# Side-chain swaps in a nanobody modelled against a Bacillales nucleotidyltransferase

Target nucleotidyltransferase: MPLQMNDNERTAVRDLLQRIKAEFGVKRLLIFGSRARGEADQYSDIDLLVLTEKTRTIQDRYRLSDISADVSIAYGVALNCLYYNEDDWKSGESVNPRLKANIEREGIELEFQC

Starting nanobody: QWQLVESGGGLVQAGGSLRLSCTASGFTFSNAPMGWYRQTAGNEREWVAWITGSGLTIYADSVKGRFTISRDNAKNTVYLQMNSLKPEDTAVYYCAAYRLLIDTLERDYYWGQGTPVTVSS

Folding the sequences together gives this model.
């Protein structure tokens, strides 16, 4: 069964998005990894790609990591967020090529209203 | 509104082949994950095959090697090629599209009306 998230996990992802959307200018959100491939169990990480309008800084990376950890604790889930500027992702600038190819192959877009 | 219309079902003898089509409207087809499910009377829908927007395919064990899912984004159409059909493949086949509106948590599986497939021995 592809795209494996239960209601608690979906709510956790929504809460994360609500906390980061305006602050980072989130343009796209994708789930990838075992959850996207249908290979997950209840203990599998939820791997998210966050593509933003804002240019990535180290402070922004730390801030997003803190928010992800807070949500992970609050919901009892393991959220792993990769954060990139959308233009950098498209161009491949400072992006691991194997990672990009894997996510572009398997990633599932999670839609939201801006 | 998202709309899905299946076609191509019918009666076929065991060992035969059918190709199902599902034409989609009302959304950006090239990005949407799509799939096929099937249902027999009195049972829940069973997942058959899935294809992502980028073309990654995944199959239920019961159909691996016999069924192939594909998509043609120019025609907004997803296909299920069913080969080596068995009587147990007899079901109503439903096309599904997945869209998760994460900010509302609405369930976004969209379903067609179904196309019946009967495999006779």
């Amino acid at each position: 069964m592809p795209l494996q998230m239960n209601d608690n996990e979906r709510t956790a992802v929504r809460d994360l998005l609500q906390r980061i959307k305006a602050e980072f200018g989130v343009k796209r959100l994708l789930i990838f990894g075992s959850r996207a491939r249908g290979e997950a169990d209840q203990y599998s990480d939820i791997d998210l790609l966050v593509l933003t309008e804002k240019t990535r800084t180290i402070q922004d990376r730390y801030r997003l990591s803190d928010i992800s950890a807070d949500v992970s604790i609050a919901y009892g889930v393991a959220l792993n967020c990769l954060y990139y500027n959308e233009d950098d992702w498209k161009s491949g600038e400072s992006v691991n090529p194997r990672l990009k190819a894997n996510i572009e192959r398997e990633g599932i877009e999670l839609e939201f209203q801006c | 509104q998202w709309q899905l219309v299946e076609s191509g079902g019918g009666l076929v003898q065991a060992g035969g082949s059918l190709r199902l089509s599902c034409t989609a409207s009302g959304f950006t087809f090239s990005n949407a994950p799509m799939g096929w499910y099937r249902q027999t009377a009195g049972n829940e829908r069973e997942w058959v095959a899935w294809i992502t927007g980028s073309g990654l395919t995944i199959y239920a064990d019961s159909v691996k090697g016999r069924f192939t899912i594909s998509r043609d984004n120019a025609k907004n159409t997803v296909y299920l090629q069913m080969n080596s059909l068995k009587p147990e493949d007899t079901a109503v086949y439903y096309c599904a599209a997945y869209r998760l509106l994460i900010d509302t948590l609405e369930r976004d599986y969209y379903w067609g009306q179904g196309t019946p497939v009967t495999v006779s021995s």

The site combined the target's N-terminal residues Met1 to Leu3, a helix face from Arg10 to Leu17, and the stretch from Glu104 to Gln113, with Leu29 and Arg37 nearby. It mixed hydrophobic and charged side chains.

All structures and binding outcomes here were computed predictions, not measurements. Each step was compared with the parent, the best design up to that point. Numbering is sequential along each chain, not by an antibody scheme, and CDR1 to CDR3 are the nanobody's binding loops. The starting nanobody could not be placed reliably on the target.

## Step 1: isoleucine 102 to valine and leucine 105 to valine

Valine at both CDR3 positions was predicted to be damaging, and the parent was kept. Each swap shortened a hydrophobic side chain, but neither design had a dependable pose, so no contacts explained the result.

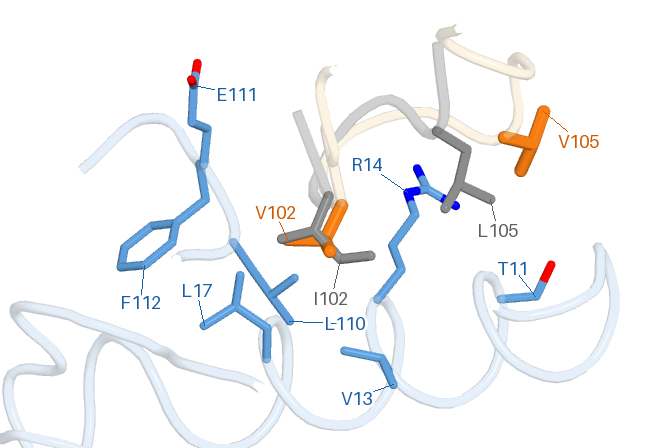
Valines 102 and 105 near target Arg14, Leu110 and Phe112, with old side chains gray, new ones orange and target residues blue. Only one of the repeated predictions is pictured each time, with dashes for its possible hydrogen bonds; only those that persist from model to model count as bonds in the text.

## Step 2: serine 54 to lysine and arginine 99 to glutamate

With Lys54 in CDR2 and Glu99 in CDR3, predicted affinity was lower. One swap added a positive charge and the other reversed one. The pose stayed uncertain, and both were dropped.

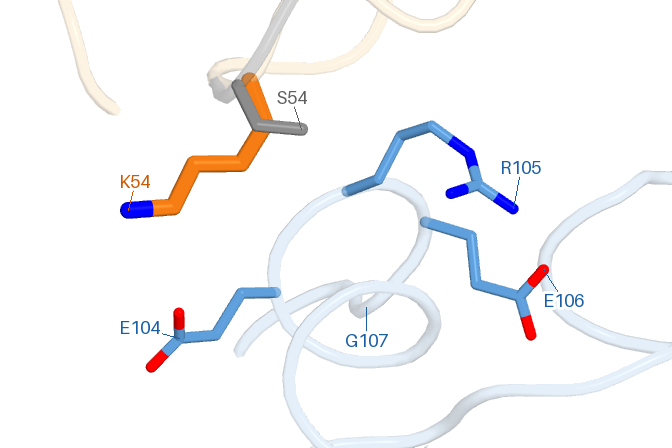
Serine 54 to lysine, with target Glu104 to Gly107.

## Step 3: tyrosine 98 to arginine and leucine 105 to isoleucine

The modelled interaction got weaker with Arg98 and Ile105 in CDR3, so the parent stood. An aromatic ring gave way to a flexible cation and a leucine to its isomer, without producing a reliable interface.

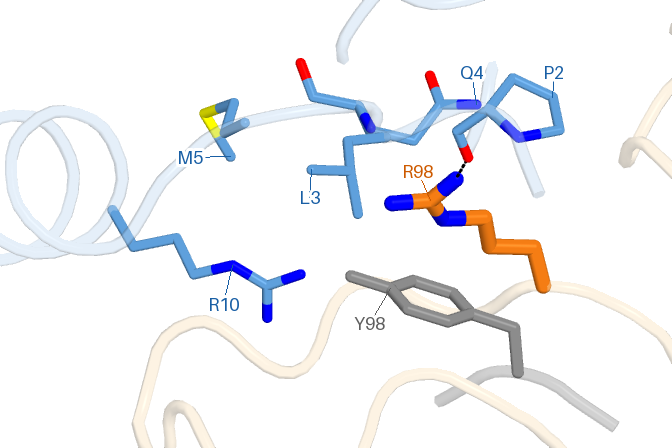
Tyrosine 98 to arginine, with target Pro2 to Met5 and Arg10.

## Step 4: isoleucine 58 to asparagine and arginine 107 to valine

Asn58 and Val107 together lowered predicted affinity and were discarded. CDR2 became more polar while CDR3 lost a charge, and the nanobody's position remained unresolved.

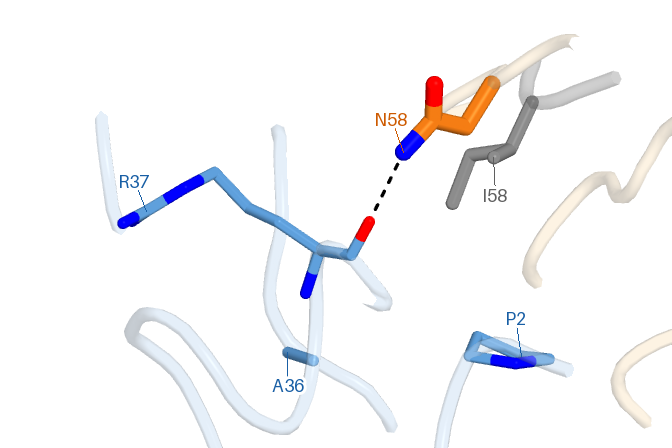
Isoleucine 58 to asparagine, with target Pro2, Ala36 and Arg37.

## Step 5: arginine 99 to histidine and leucine 100 to tyrosine

Introducing His99 and Tyr100 was predicted to be damaging, and neither was kept. Two adjacent CDR3 side chains became rigid rings, but the pose was too uncertain to show how they fitted.

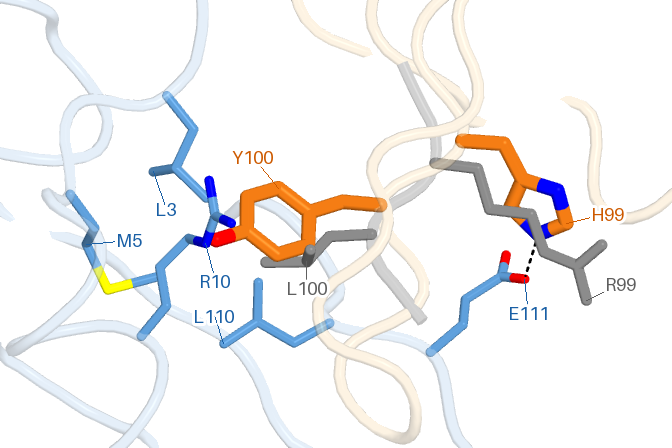
The swaps to His99 and Tyr100, with target Leu3, Arg10, Leu110 and Glu111.

## Step 6: isoleucine 102 to aspartate and leucine 105 to histidine

Predicted affinity fell below the parent's with Asp102 and His105. This rejected pair made two hydrophobic CDR3 positions polar. No trustworthy contacts were available to explain the decline.

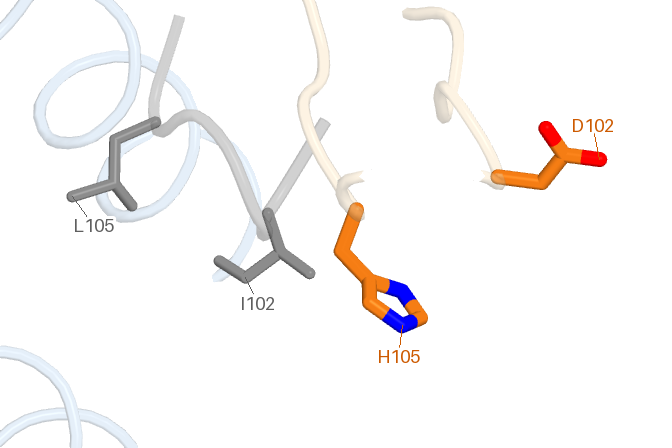
The swaps to Asp102 and His105, with the old binder laid onto the new pose and no target residue close enough to draw.

## Step 7: leucine 56 to glycine and arginine 99 to aspartate

Gly56 with Asp99 weakened the modelled interaction, leaving the parent in place. CDR2 lost a side chain and a CDR3 charge was reversed, again with no settled binding mode.

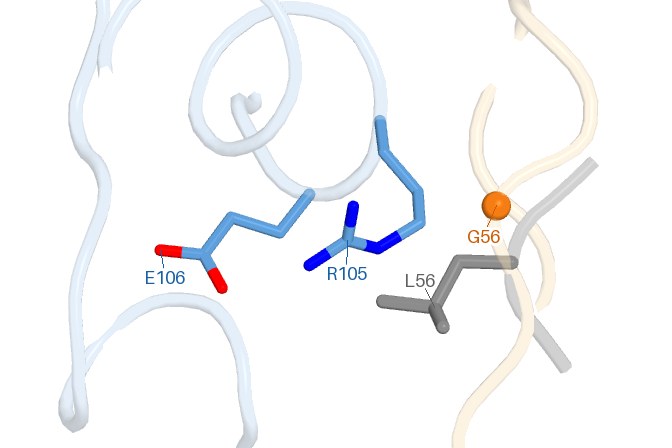
Leucine 56 to glycine, with target Arg105 and Glu106.

## Step 8: proline 33 to leucine and leucine 105 to isoleucine

The combination of Leu33 and Ile105 was predicted to be damaging and was set aside. It removed proline's backbone restraint in CDR1 and moved a side-chain branch closer to the CDR3 backbone. The interface stayed undefined.

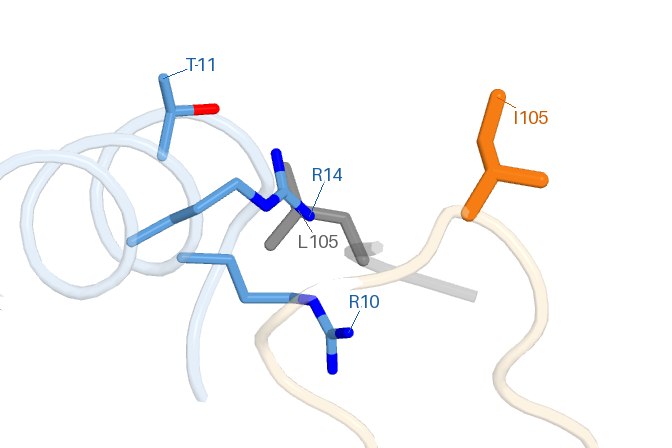
Leucine 105 to isoleucine, with target Arg10, Thr11 and Arg14.

## Step 9: leucine 101 to asparagine and aspartate 103 to tyrosine

The variant carrying Asn101 and Tyr103 had lower predicted affinity and was not retained. CDR3 traded a hydrophobic group for an amide and an acid for a ring, with no credible pose to interpret.

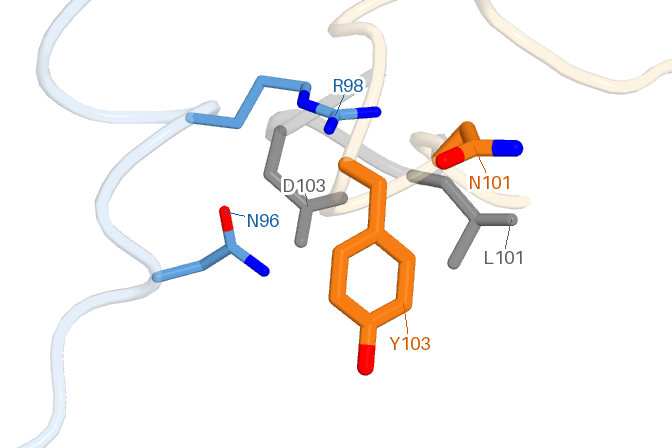
The swaps to Asn101 and Tyr103, with target Asn96 and Arg98 and the old binder laid onto the new pose.

## Step 10: tyrosine 98 to leucine and arginine 99 to glutamate

Placing Leu98 and Glu99 in CDR3 weakened the modelled interaction, so the starting design remained the parent. Contacts were again unresolved. Every variant lacking the nanobody's Arg99 had fared worse, although each carried a second swap.

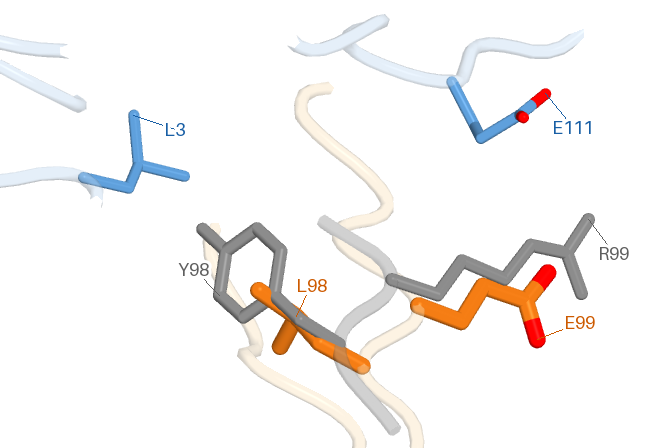
The swaps to Leu98 and Glu99, with target Leu3 and Glu111.

## Step 11: proline 33 to leucine and serine 54 to methionine

With Leu33 and Met54, predicted affinity was far higher, and this variant became the parent. The nanobody now adopted a well-defined pose. Leu33 in CDR1 rested against target Pro2, while Met54 in CDR2 lay against target Leu30, Glu104 and Gly107.

Added nonpolar surface in both loops plausibly helped seat the nanobody. Neither swap could take the credit alone, and Leu33 had also been part of the unfavorable pair in step 8.

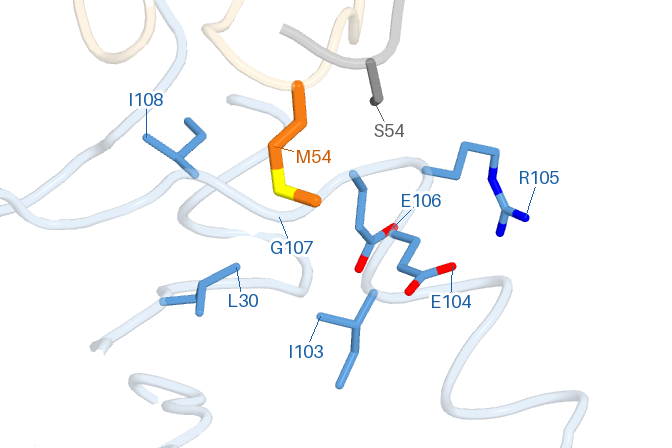
Serine 54 to methionine, with target Leu30 and Ile103 to Ile108.

## Step 12: leucine 56 to histidine and isoleucine 58 to aspartate

His56 and Asp58 in CDR2 were predicted to be severely damaging, and the parent was kept. Leu56 had leaned on target Arg37 and Glu106, and Ile58 on target Pro2, whereas the variant could no longer be placed reliably. Polar replacements probably made poor partners for the proline ring and the hydrocarbon portions of the charged side chains.

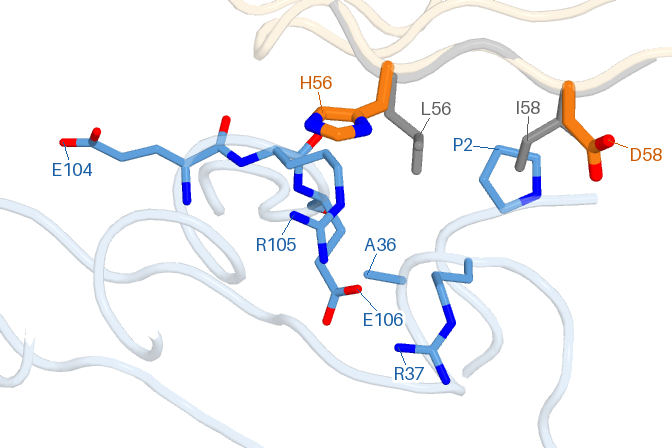
The swaps to His56 and Asp58, with the variant laid onto the earlier pose beside target Pro2, Arg37 and Glu106.

## Step 13: methionine 54 to glycine and leucine 100 to isoleucine

The modelled interaction got stronger with Gly54 and Ile100, and both were carried forward. In CDR3, Leu100 had contacted target Arg10. Ile100 instead sat against target Leu3 and Leu110 and made a backbone-to-backbone hydrogen bond with target Glu111.

In CDR2, Gly54 gave up the methionine's packing and only grazed target Glu104 and Arg105. Nearby, nanobody Thr52 gained a hydrogen bond to the backbone of target Arg105, and Leu56 gained contact with the same residue. Nanobody Arg107 also bonded to the backbone of target Met5. In exchange, nanobody Leu33, Thr52 and Ile102 lost their packing with target Pro2, Ile108 and Phe112, respectively.

Beta-branched residues such as isoleucine favor an extended backbone, which may have encouraged the pairing with Glu111, while glycine may have let CDR2 settle differently. Their contributions were not separated.

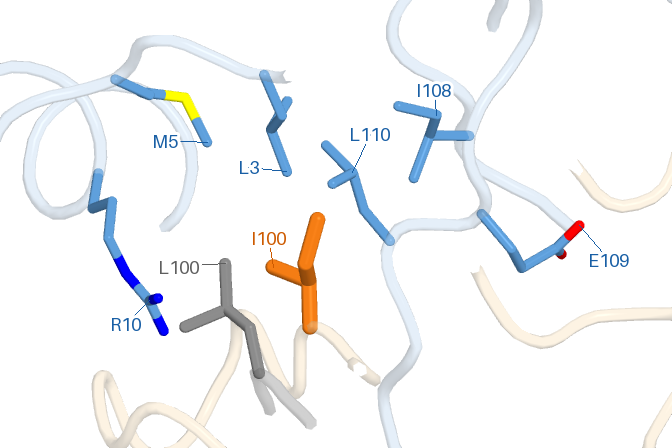
Leucine 100 to isoleucine, with target Leu3, Met5, Arg10 and Leu110.

## Step 14: tryptophan 50 to phenylalanine and isoleucine 102 to glutamate

Predicted affinity was much lower with Phe50 and Glu102, and neither was adopted. In CDR2, Phe50 preserved the tryptophan's contact with target Pro2 and added Met1. In CDR3, Glu102 kept the backbone bond to target Glu111 but abandoned the isoleucine's contacts with target Arg10, Val13 and Leu110. It instead formed a salt bridge with target Lys21, touched Phe112 and bonded to the Gln113 backbone.

Meanwhile, nanobody Asp103 lost its own contacts with those last two residues, and Leu101 lost contact with target Glu111. The new salt bridge apparently could not repay the disrupted packing, though the smaller ring at position 50 may have shared the blame.

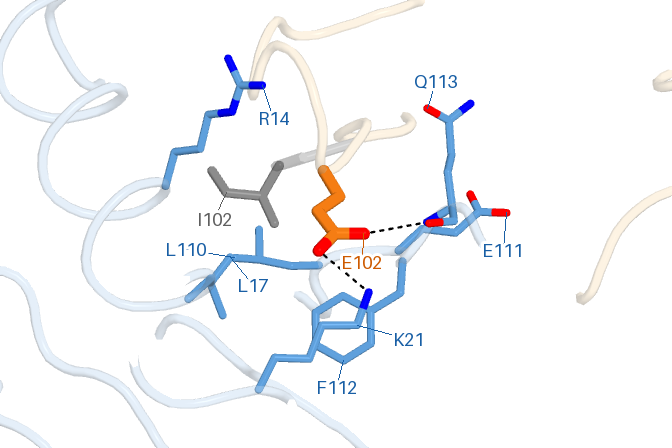
Isoleucine 102 to glutamate, with target Lys21 and Leu110 to Gln113.

## Step 15: isoleucine 100 to valine and arginine 107 to serine

Val100 and Ser107 in CDR3 were predicted to be advantageous, giving a new parent. Valine, also beta-branched, retained the contacts with target Leu3 and Leu110 and the backbone bond to Glu111. Arg107 had bonded to the backbone of target Met5 but held its positive charge close to target Arg10. Ser107 gave up that bond and hydrogen-bonded to Arg10 instead.

Elsewhere, nanobody Asn31 gained contact with target Glu111, and Leu33 returned to target Pro2. Relief of charge repulsion was a plausible explanation, although the serine was not tested alone.

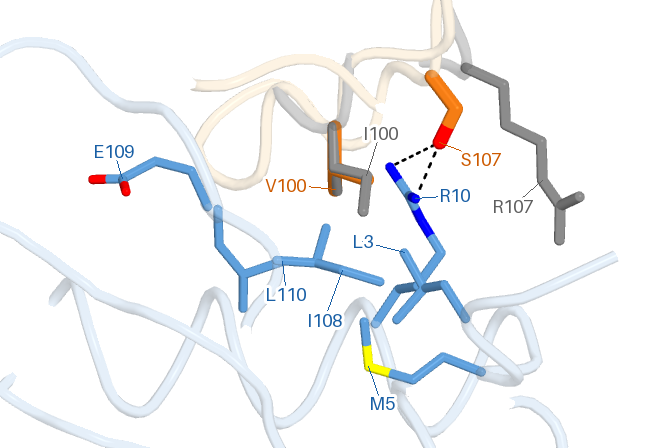
The swaps to Val100 and Ser107, with target Leu3, Met5, Arg10 and Leu110.

## Step 16: glycine 54 to glutamate and tyrosine 109 to phenylalanine

Glu54 with Phe109 made the modelled interaction far weaker, so the parent stood. Gly54 in CDR2 had only brushed target Glu104 and Arg105, as Tyr109 in CDR3 had target Met1, yet the variant had no dependable pose. An acid near target Glu104 might have been repelled, but such light contacts did not establish a cause.

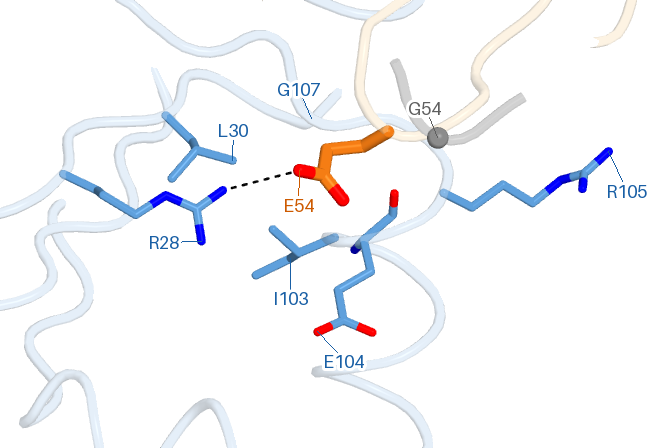
Glycine 54 to glutamate, with target Arg28, Leu30, Glu104 and Arg105.

## Step 17: leucine 56 to isoleucine and aspartate 103 to tyrosine

Ile56 and Tyr103 sharply lowered predicted affinity and were dropped. Leu56 in CDR2 had lain along target Arg105 and Glu106, while Asp103 in CDR3 had touched target Phe112 and bonded to the Gln113 backbone. The variant's placement was uncertain. Altered branching at position 56, a bulky ring at 103, or both may have spoiled the fit.

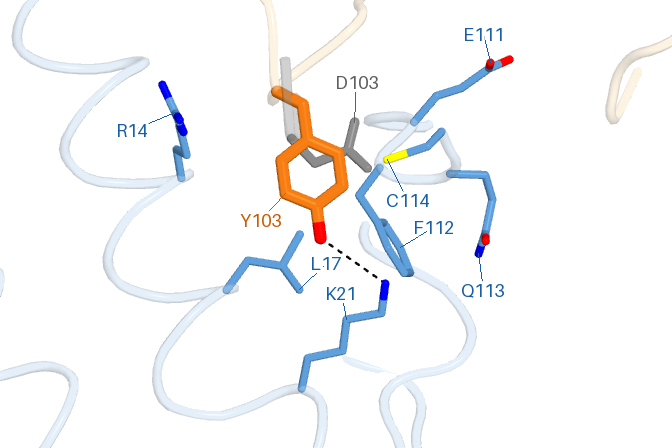
Aspartate 103 to tyrosine, with target Lys21, Phe112 and Gln113.

## The best design and what the target favored

The best design came from step 15: QWQLVESGGGLVQAGGSLRLSCTASGFTFSNALMGWYRQTAGNEREWVAWITGGGLTIYADSVKGRFTISRDNAKNTVYLQMNSLKPEDTAVYYCAAYRVLIDTLESDYYWGQGTPVTVSS

It differed from the start by proline 33 to leucine, serine 54 to glycine, leucine 100 to valine and arginine 107 to serine. Its predicted affinity was far higher, and its interface was modelled with confidence.

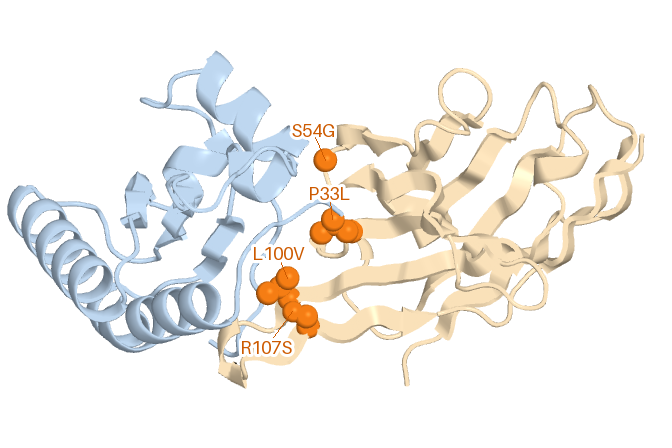
The final complex, with the target pale blue, the nanobody pale orange and side chains that differ from the start as orange spheres.

The predictions favored a CDR3 that paired its backbone with target Glu111 through beta-branched hydrophobic residues. Val100 covered target Leu3 and Leu110, and Ile102 covered target Arg10, Val13, Leu110 and Phe112. Target Glu111 also formed a salt bridge with nanobody Arg99 and touched Asn31 and Leu101, while the small, polar Asp103 met target Phe112 and Gln113. Nanobody Leu105 lay along the target helix at Arg10, Thr11 and Arg14, and that Arg10 hydrogen-bonded to nanobody Ser107 and the backbones of Leu105 and Glu106.

In the other loops, the predictions favored hydrophobic Leu33 and Trp50 around target Pro2, Leu56 against target Arg105 and Glu106, and Thr52 bonded to the Arg105 backbone, with glycine at position 54. They argued against charge at nanobody positions 54 and 102, polar residues at 56 and 58, a bulky ring at 103, and a positive charge at 107 beside target Arg10. Because all swaps came in pairs, these single-position preferences remained inferences.